The target was a four-helix bundle protein from Saganbacteria, possibly one domain of a larger chain. Its binding site lay along the helices, a surface mixing hydrophobic side chains with polar and acidic ones. The binder was a 117-residue nanobody, with three binding loops (CDR1, CDR2 and CDR3) on a supporting framework.

Target sequence: MIFMFENLNVYKKAIDFVDNLYSLCDNLKQSSLSKIADQLRRASLSIPLNIAEGCGRFHNKERKQFYKVSRGSLHECVPLLEMLLRRKQLSKEEFINLYNNADQIGMMLNGLIRSVDNYVNRKADSRKAENPISV

Starting nanobody: QVQLVESGGGLVQPGGSLRLSCAASRSISSFSLVGWYRQAPGKERESVASHVKNMGDFYADSVKGRFTISRDNAKNTVYLQMNSLKPEDTAVYYCTTMDRSSWIRSWGQGTQVTVSS

Predicted structure:
């Protein structure tokens, strides 16, 4: 049995992104980088967790807010990755690949947020046609 | 908000080439990312090629060696040279920019590329 969010491509890509970042953090050589690594683990894990949380909500405003939190957590990963690049823990090629993965996830989260807005607009139109208060 | 206008799409036979252009309403050198996404019917929009400011270029595995992203900063234009085109490359191609300082993403309206014998 699988939950609905497990079929979402954004969720699958987010999980892969987290796994890659955990592997990166596990391989860091300097104890002085542990704070950055902890923040990166927390921020990256928050991305798929908030997608899953949003998918479990019935109220569209709540759903959208969780997806926005997920997007904010994704954005938090970028400066943390830049710090690791400056500390020579990533090659430019590795950073470019991770940056592009984050960009793709960001695009998908924007689409997910927009889909909630489209549902709200469709529901408002249906209410107008379907259920006048005087009926 | 930057305006992006794509051009250069069309119908081409397999093995052919096309060059897409994306004219921006302001300087492209300031964006954290400029690039190209594509969307085939029934599929999600996917990254094709991008330039990450001060870092370099990204290419999807499916297009490496066949597509080349380039820029003309004087003309505020991003190009995608597409060689050895395959039917699988058929899609609407979108130009995009992202500015990390504001986290604003902009999209063009897209240009259709059809690879068909």
């Amino acid at each position: 049995m699988i939950f609905m969010f497990e079929n979402l491509n954004v969720y699958k890509k987010a999980i892969d992104f987290v796994d890659n970042l955990y592997s990166l953090c596990d391989n860091l050589k300097q104890s002085s980088l542990s704070k950055i690594a902890d923040q990166l683990r927390r921020a990256s894990l928050s991305i798929p967790l908030n997608i899953a949380e949003g998918c479990g909500r019935f109220h569209n405003k709540e759903r959208k807010q969780f997806y926005k939190v997920s997007r904010g957590s994704l954005h938090e990963c970028v400066p943390l990755l830049e710090m690791l690049l400056r500390r020579k823990q990533l090659s430019k090629e590795e950073f470019i690949n991770l940056y592009n993965n984050a960009d793709q996830i960001g695009m998908m989260l924007n689409g997910l947020i927009r889909s909630v807005d489209n549902y709200v607009n469709r529901k408002a139109d249906s209410r107008k046609a379907e259920n006048p208060i005087s009926v | 908000q930057v305006q992006l206008v794509e051009s250069g799409g069309g119908l081409v036979q397999p093995g052919g080439s096309l060059r897409l252009s994306c004219a921006a309403s302001r300087s492209i050198s300031s964006f954290s990312l400029v690039g190209w996404y594509r969307q085939a019917p029934g599929k999600e929009r996917e990254s094709v090629a991008s330039h990450v400011k001060n870092m370099g270029d990204f290419y999807a595995d499916s297009v490496k060696g066949r597509f080349t992203i380039s820029r003309d900063n004087a003309k505020n234009t991003v190009y995608l040279q597409m060689n050895s085109l395959k039917p699988e490359d058929t899609a609407v191609y979108y130009c995009t920019t992202m500015d990390r300082s504001s986290w604003i993403r902009s999209w063009g309206q897209g240009t259709q590329v059809t690879v068909s014998s």

All structures and binding outcomes here were computed rather than measured. Residues are numbered sequentially along each chain, not by an antibody scheme. Mutations always refer to the binder, and each variant was compared with the parent sequence, meaning the best design up to that point.

With V52K+F58Q present, the binder's hold on the target was predicted to loosen. In CDR2, V52 had packed against target Y99 and F58 against target N100, but the variant had no reliable pose. Trading two hydrophobic side chains for flexible polar ones may have cost that packing, though neither mutation could be blamed alone.

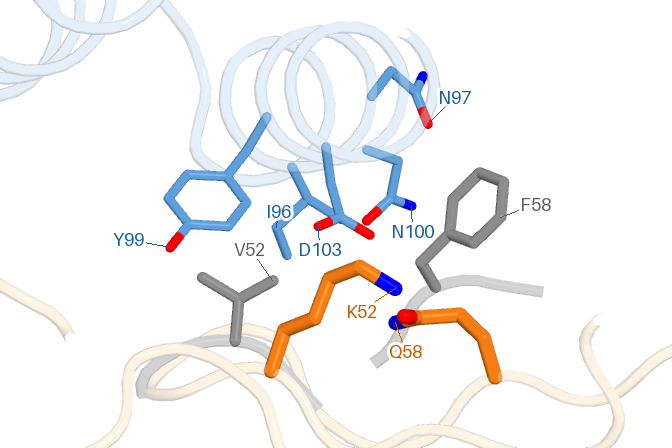
V52K+F58Q near target I96, Y99 and N100, with old side chains in gray, new ones in orange and target residues in blue. Each close-up shows one of several predicted models, with close polar atoms joined by dashes; the text goes by what most predictions agree on, which may be fewer bonds.

For S50W+N54Y, the computed effect on binding was negative. In CDR2, S50 had hydrogen-bonded to target N100, while N54 only grazed target K92. The new rings could not be placed with confidence. Tryptophan is far larger than serine, so crowding near N100 was one possible cause.

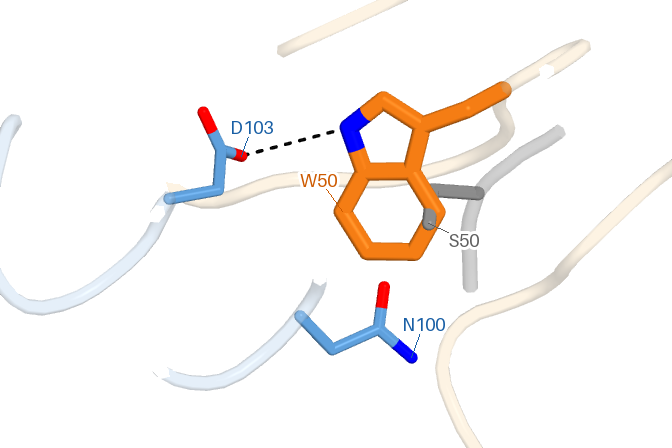
S50W beside target N100 and D103.

Predicted affinity following S50R+V52Y was lower. This pair enlarged both the serine bonded to target N100 and the valine resting on target Y99, and the pose became uncertain. Arginine can donate hydrogen bonds, but its reach may not have suited a partner so close.

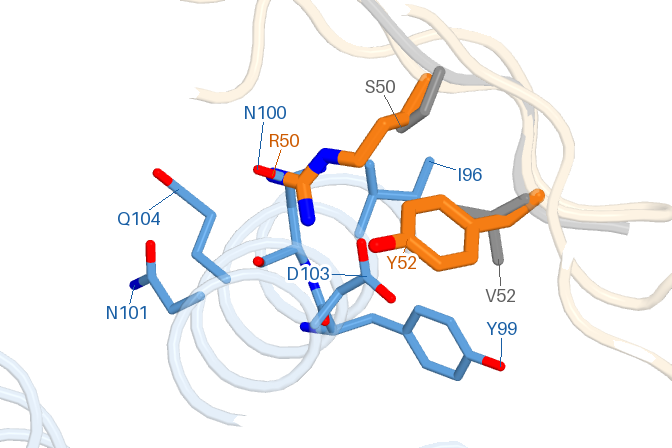
S50R+V52Y laid onto the earlier design's pose, near target I96, Y99, N100 and D103.

Engineered into the parent sequence, V52Y+D57G loosened modelled binding. V52 had lain against target Y99, and D57, also in CDR2, had brushed target I96. No dependable pose remained. Tyrosine had now failed twice at position 52, suggesting limited room, but both times alongside another mutation.

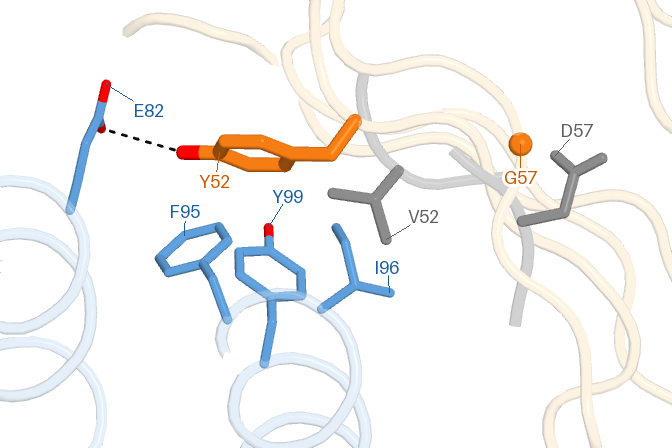
V52Y+D57G near target F95, I96 and Y99.

The G56L variant was judged an impaired binder in the prediction. G56 in CDR2 had made only glancing contact with target I96. Leucine might seem a natural partner for that isoleucine, yet the variant did not settle into a convincing pose. Glycine permits backbone angles that other residues resist, and the loop may have needed them.

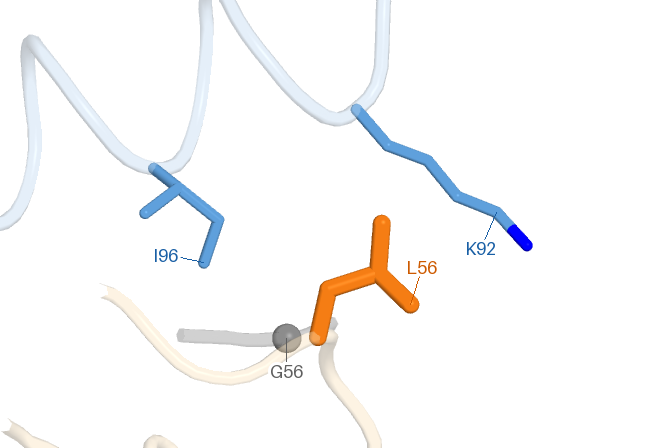
G56L near target K92 and I96.

Versus the parent sequence, S50Q+M55W was predicted to be the weaker binder. It replaced the serine bonded to target N100 and the CDR2 methionine that nestled among target L85, F95 and I96, leaving the binding arrangement unresolved. Methionine can bend to fit such a hydrophobic patch, whereas a rigid tryptophan may not have fitted.

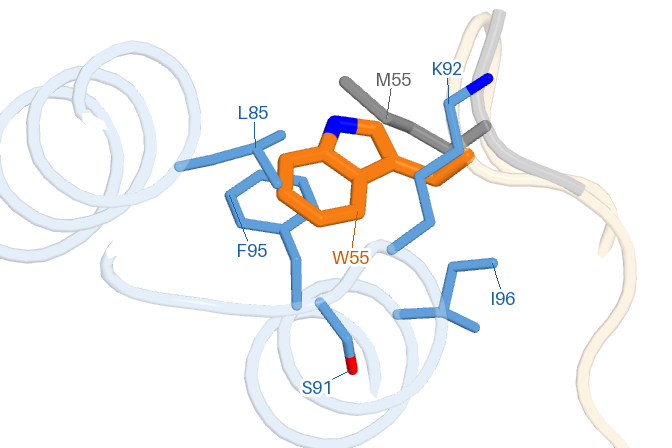
M55W laid onto the earlier design's pose, among target L85, K92, F95 and I96.

With S50K alone, the binder's grip was expected to slacken. Serine's hydrogen bond to target N100 gave way to a lysine with no trustworthy placement. This variant isolated position 50, and together with the tryptophan, arginine and glutamine variants it suggested that larger side chains fitted poorly there, whatever their charge.

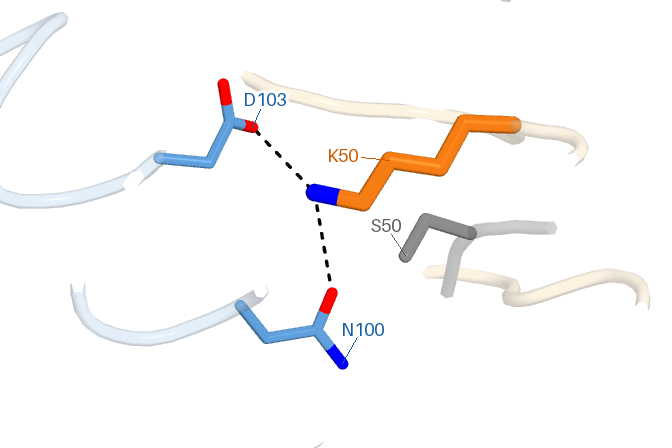
S50K beside target N100 and D103.

G56S was computed to be unfavorable for binding. Glycine's light touch on target I96 again gave way to an uncertain pose. Since both a small polar residue and a larger hydrophobic one fared badly, the loop probably depended on glycine's backbone freedom or its lack of a side chain.

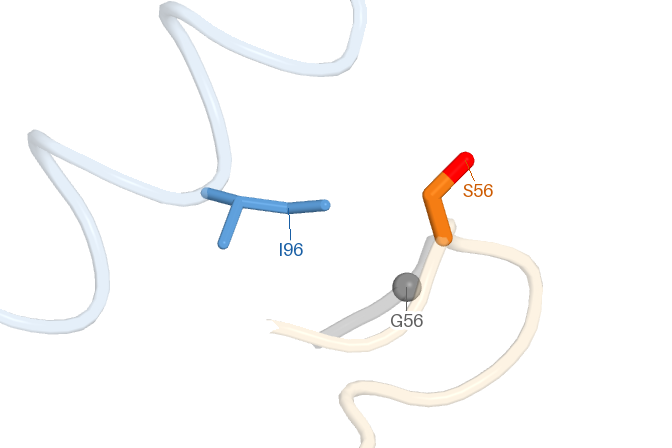
G56S beside target I96.

Modelled affinity fell following M55V+F58L. M55 had reached target L85, F95 and I96, and F58 had covered target N100, but the smaller replacements yielded no reliable pose. Both were still hydrophobic, so reach and shape may have mattered as well as greasiness.

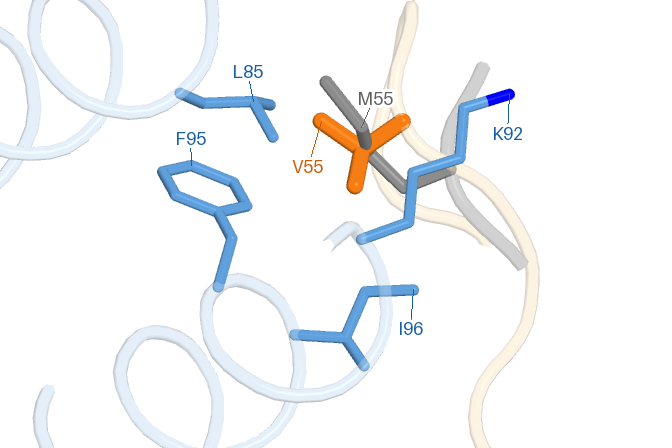
M55V near target L85, F95 and I96.

Introduced into CDR3, R100Y+W103S weakened predicted binding. Binder R100 had packed on target V78 and formed a salt bridge with target E82, while binder W103 lay against target H75. The variant could not be positioned confidently. Losing the charge pair, the large ring or both could have accounted for this.

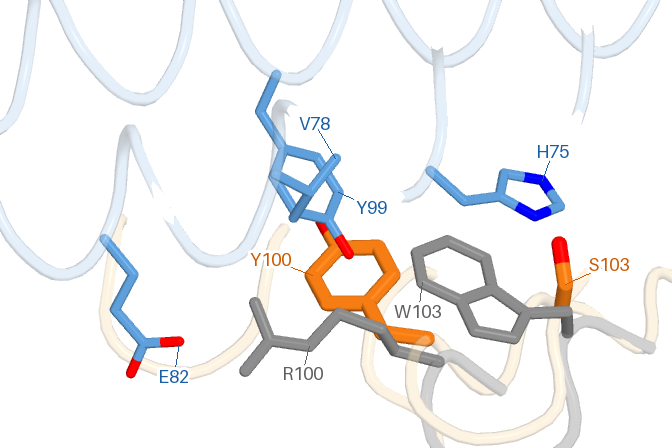
R100Y+W103S laid onto the earlier design's pose, near target H75, V78 and E82.

For S32A+F58L, the computed verdict was an impaired binder. S32 in CDR1 had only skimmed target Y99, whereas F58 packed on target N100, and the pose was again doubtful. Losing the flat aromatic face seemed the likelier cause, although F58L was not tested alone.

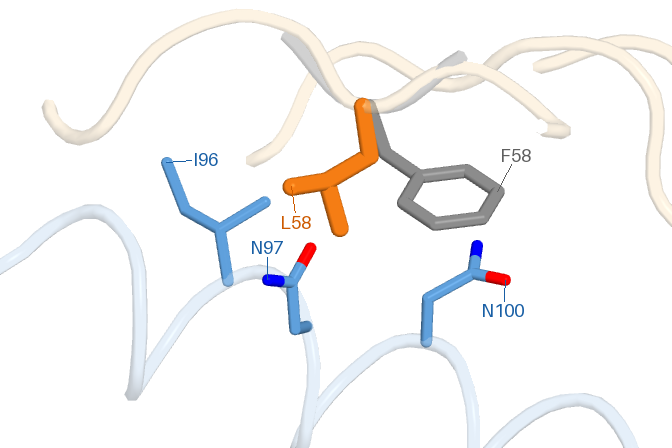
F58L laid onto the earlier design's pose, near target I96, N97 and N100.

Against the parent sequence, I104E was predicted to be a far stronger binder. Neither isoleucine nor glutamate at this CDR3 position touched the target steadily, so direct contacts did not explain the gain. Glutamate may have favored a useful loop shape or been better suited to solvent. I104E was carried forward into the new parent sequence.

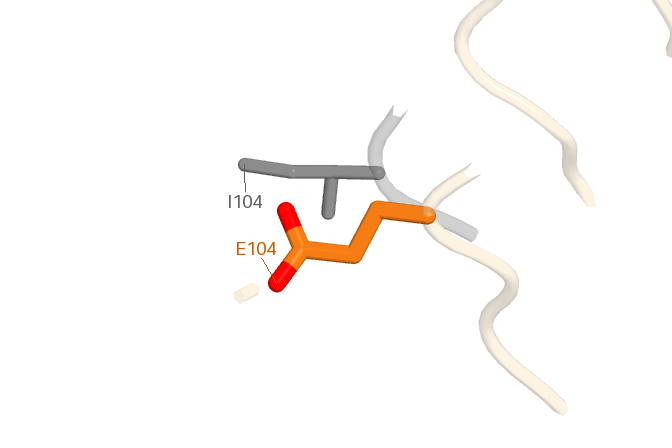
I104E, with no target residue close enough to be drawn.

With S102R added, the predicted hold on the target loosened sharply. S102 in CDR3 had no steady target contact, yet the arginine variant lost its well-defined pose. No particular contact accounted for this, though a long, positive side chain might have disturbed the loop.

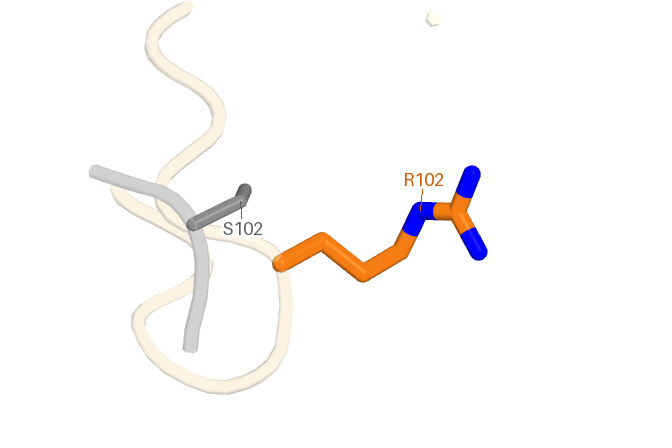
S102R, with no target residue close enough to be drawn.

The computed effect of F58L+W103F on binding was strongly negative. In the current parent sequence, F58 packed on target N100, and binder W103 packed on target H75 and V78 while hydrogen-bonding to H75. No credible pose survived. Phenylalanine is smaller than tryptophan and lacks its ring NH, which may have mattered, but F58L could also have been responsible.

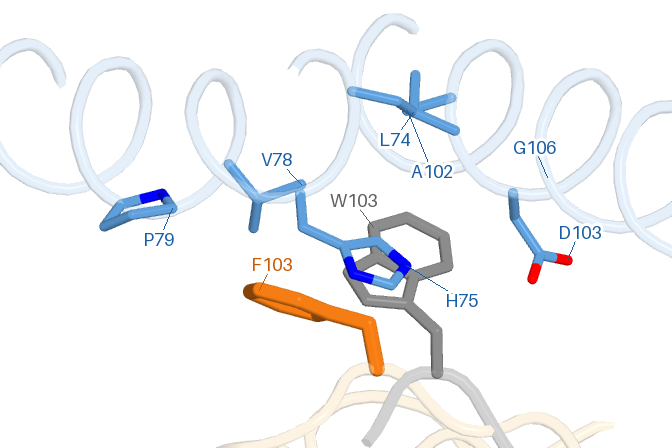
W103F near target H75, V78 and P79.

Affinity following D57L was predicted to be lower. Leucine grazed target I96 just as aspartate had, so the added hydrophobic surface bought no real packing. The contacts left the decline unexplained, though aspartate may have suited the loop or its watery surroundings better.

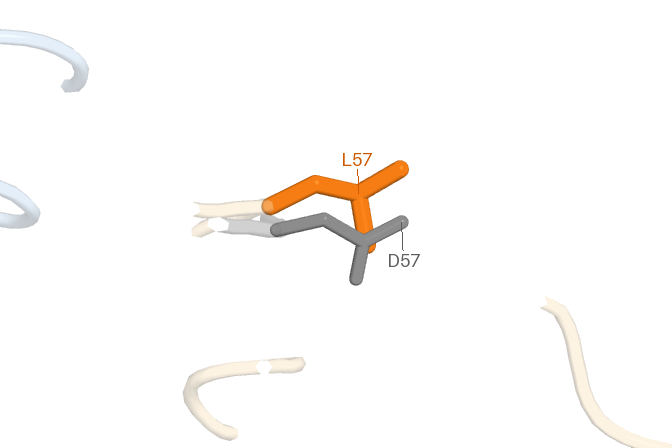
D57L, with no target residue close enough to be drawn.

Built into the parent sequence, V52I+R105H tightened modelled binding. I52 packed on target I96 and Y99, as valine had in the parent sequence, and its extra carbon may have filled the space more snugly than valine without the bulk of tyrosine. In CDR3, R105 had formed a salt bridge with target D103, hydrogen-bonded to its backbone and packed on target M107. H105 gave up the salt bridge but hydrogen-bonded to D103 and packed on both D103 and M107. Neither mutation could be credited separately, and both were carried forward.

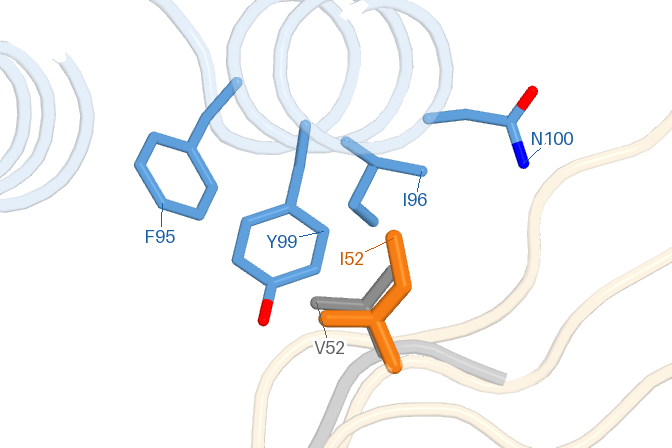
V52I near target F95, I96, Y99 and N100.

The best design overall was therefore V52I+I104E+R105H. It was predicted to bind far better than the starting nanobody, with moderate confidence in its interface.

Final nanobody: QVQLVESGGGLVQPGGSLRLSCAASRSISSFSLVGWYRQAPGKERESVASHIKNMGDFYADSVKGRFTISRDNAKNTVYLQMNSLKPEDTAVYYCTTMDRSSWEHSWGQGTQVTVSS

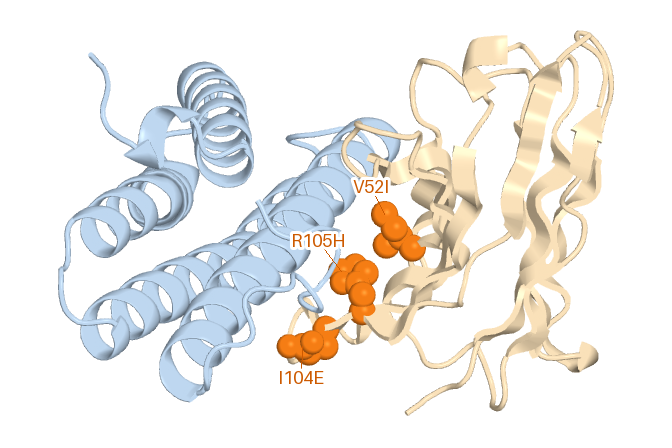
The whole final complex, with the target in pale blue, the binder in pale orange and side chains that differ from the start as orange spheres.

For this target, the predictions favored closely fitted hydrophobic side chains in CDR2: flexible M55 against target L85, K92, F95 and I96, compact I52 against target I96 and Y99, and aromatic F58 over target N100. In CDR3, the favored design used positive R100 opposite target E82, the large ring of W103 on target H75 and V78, and H105 as a hydrogen-bonding and packing partner for target D103. Much of this evidence came from paired mutations, so individual preferences remained tentative.

Other parts of the modelled interface went untested. Binder L33 packed on target D103, and M98 on target Y99. In the framework, Y37, E44 and S47 hydrogen-bonded to target D103, N9 and N100 respectively, while the rings of Y37 and W107 lay against target M107.

The predictions also favored glutamate at binder position 104, glycine at 56, aspartate at 57 and serine at 102, none of which made substantial target contact. Small S50 was preferred too, although its hydrogen bond was not among the final contacts. They argued against bulk at 50, lysine or tyrosine at 52, reshaping M55, shrinking F58 or W103, arginine at 102, and leucine at 56 or 57 despite the hydrophobic target residue nearby.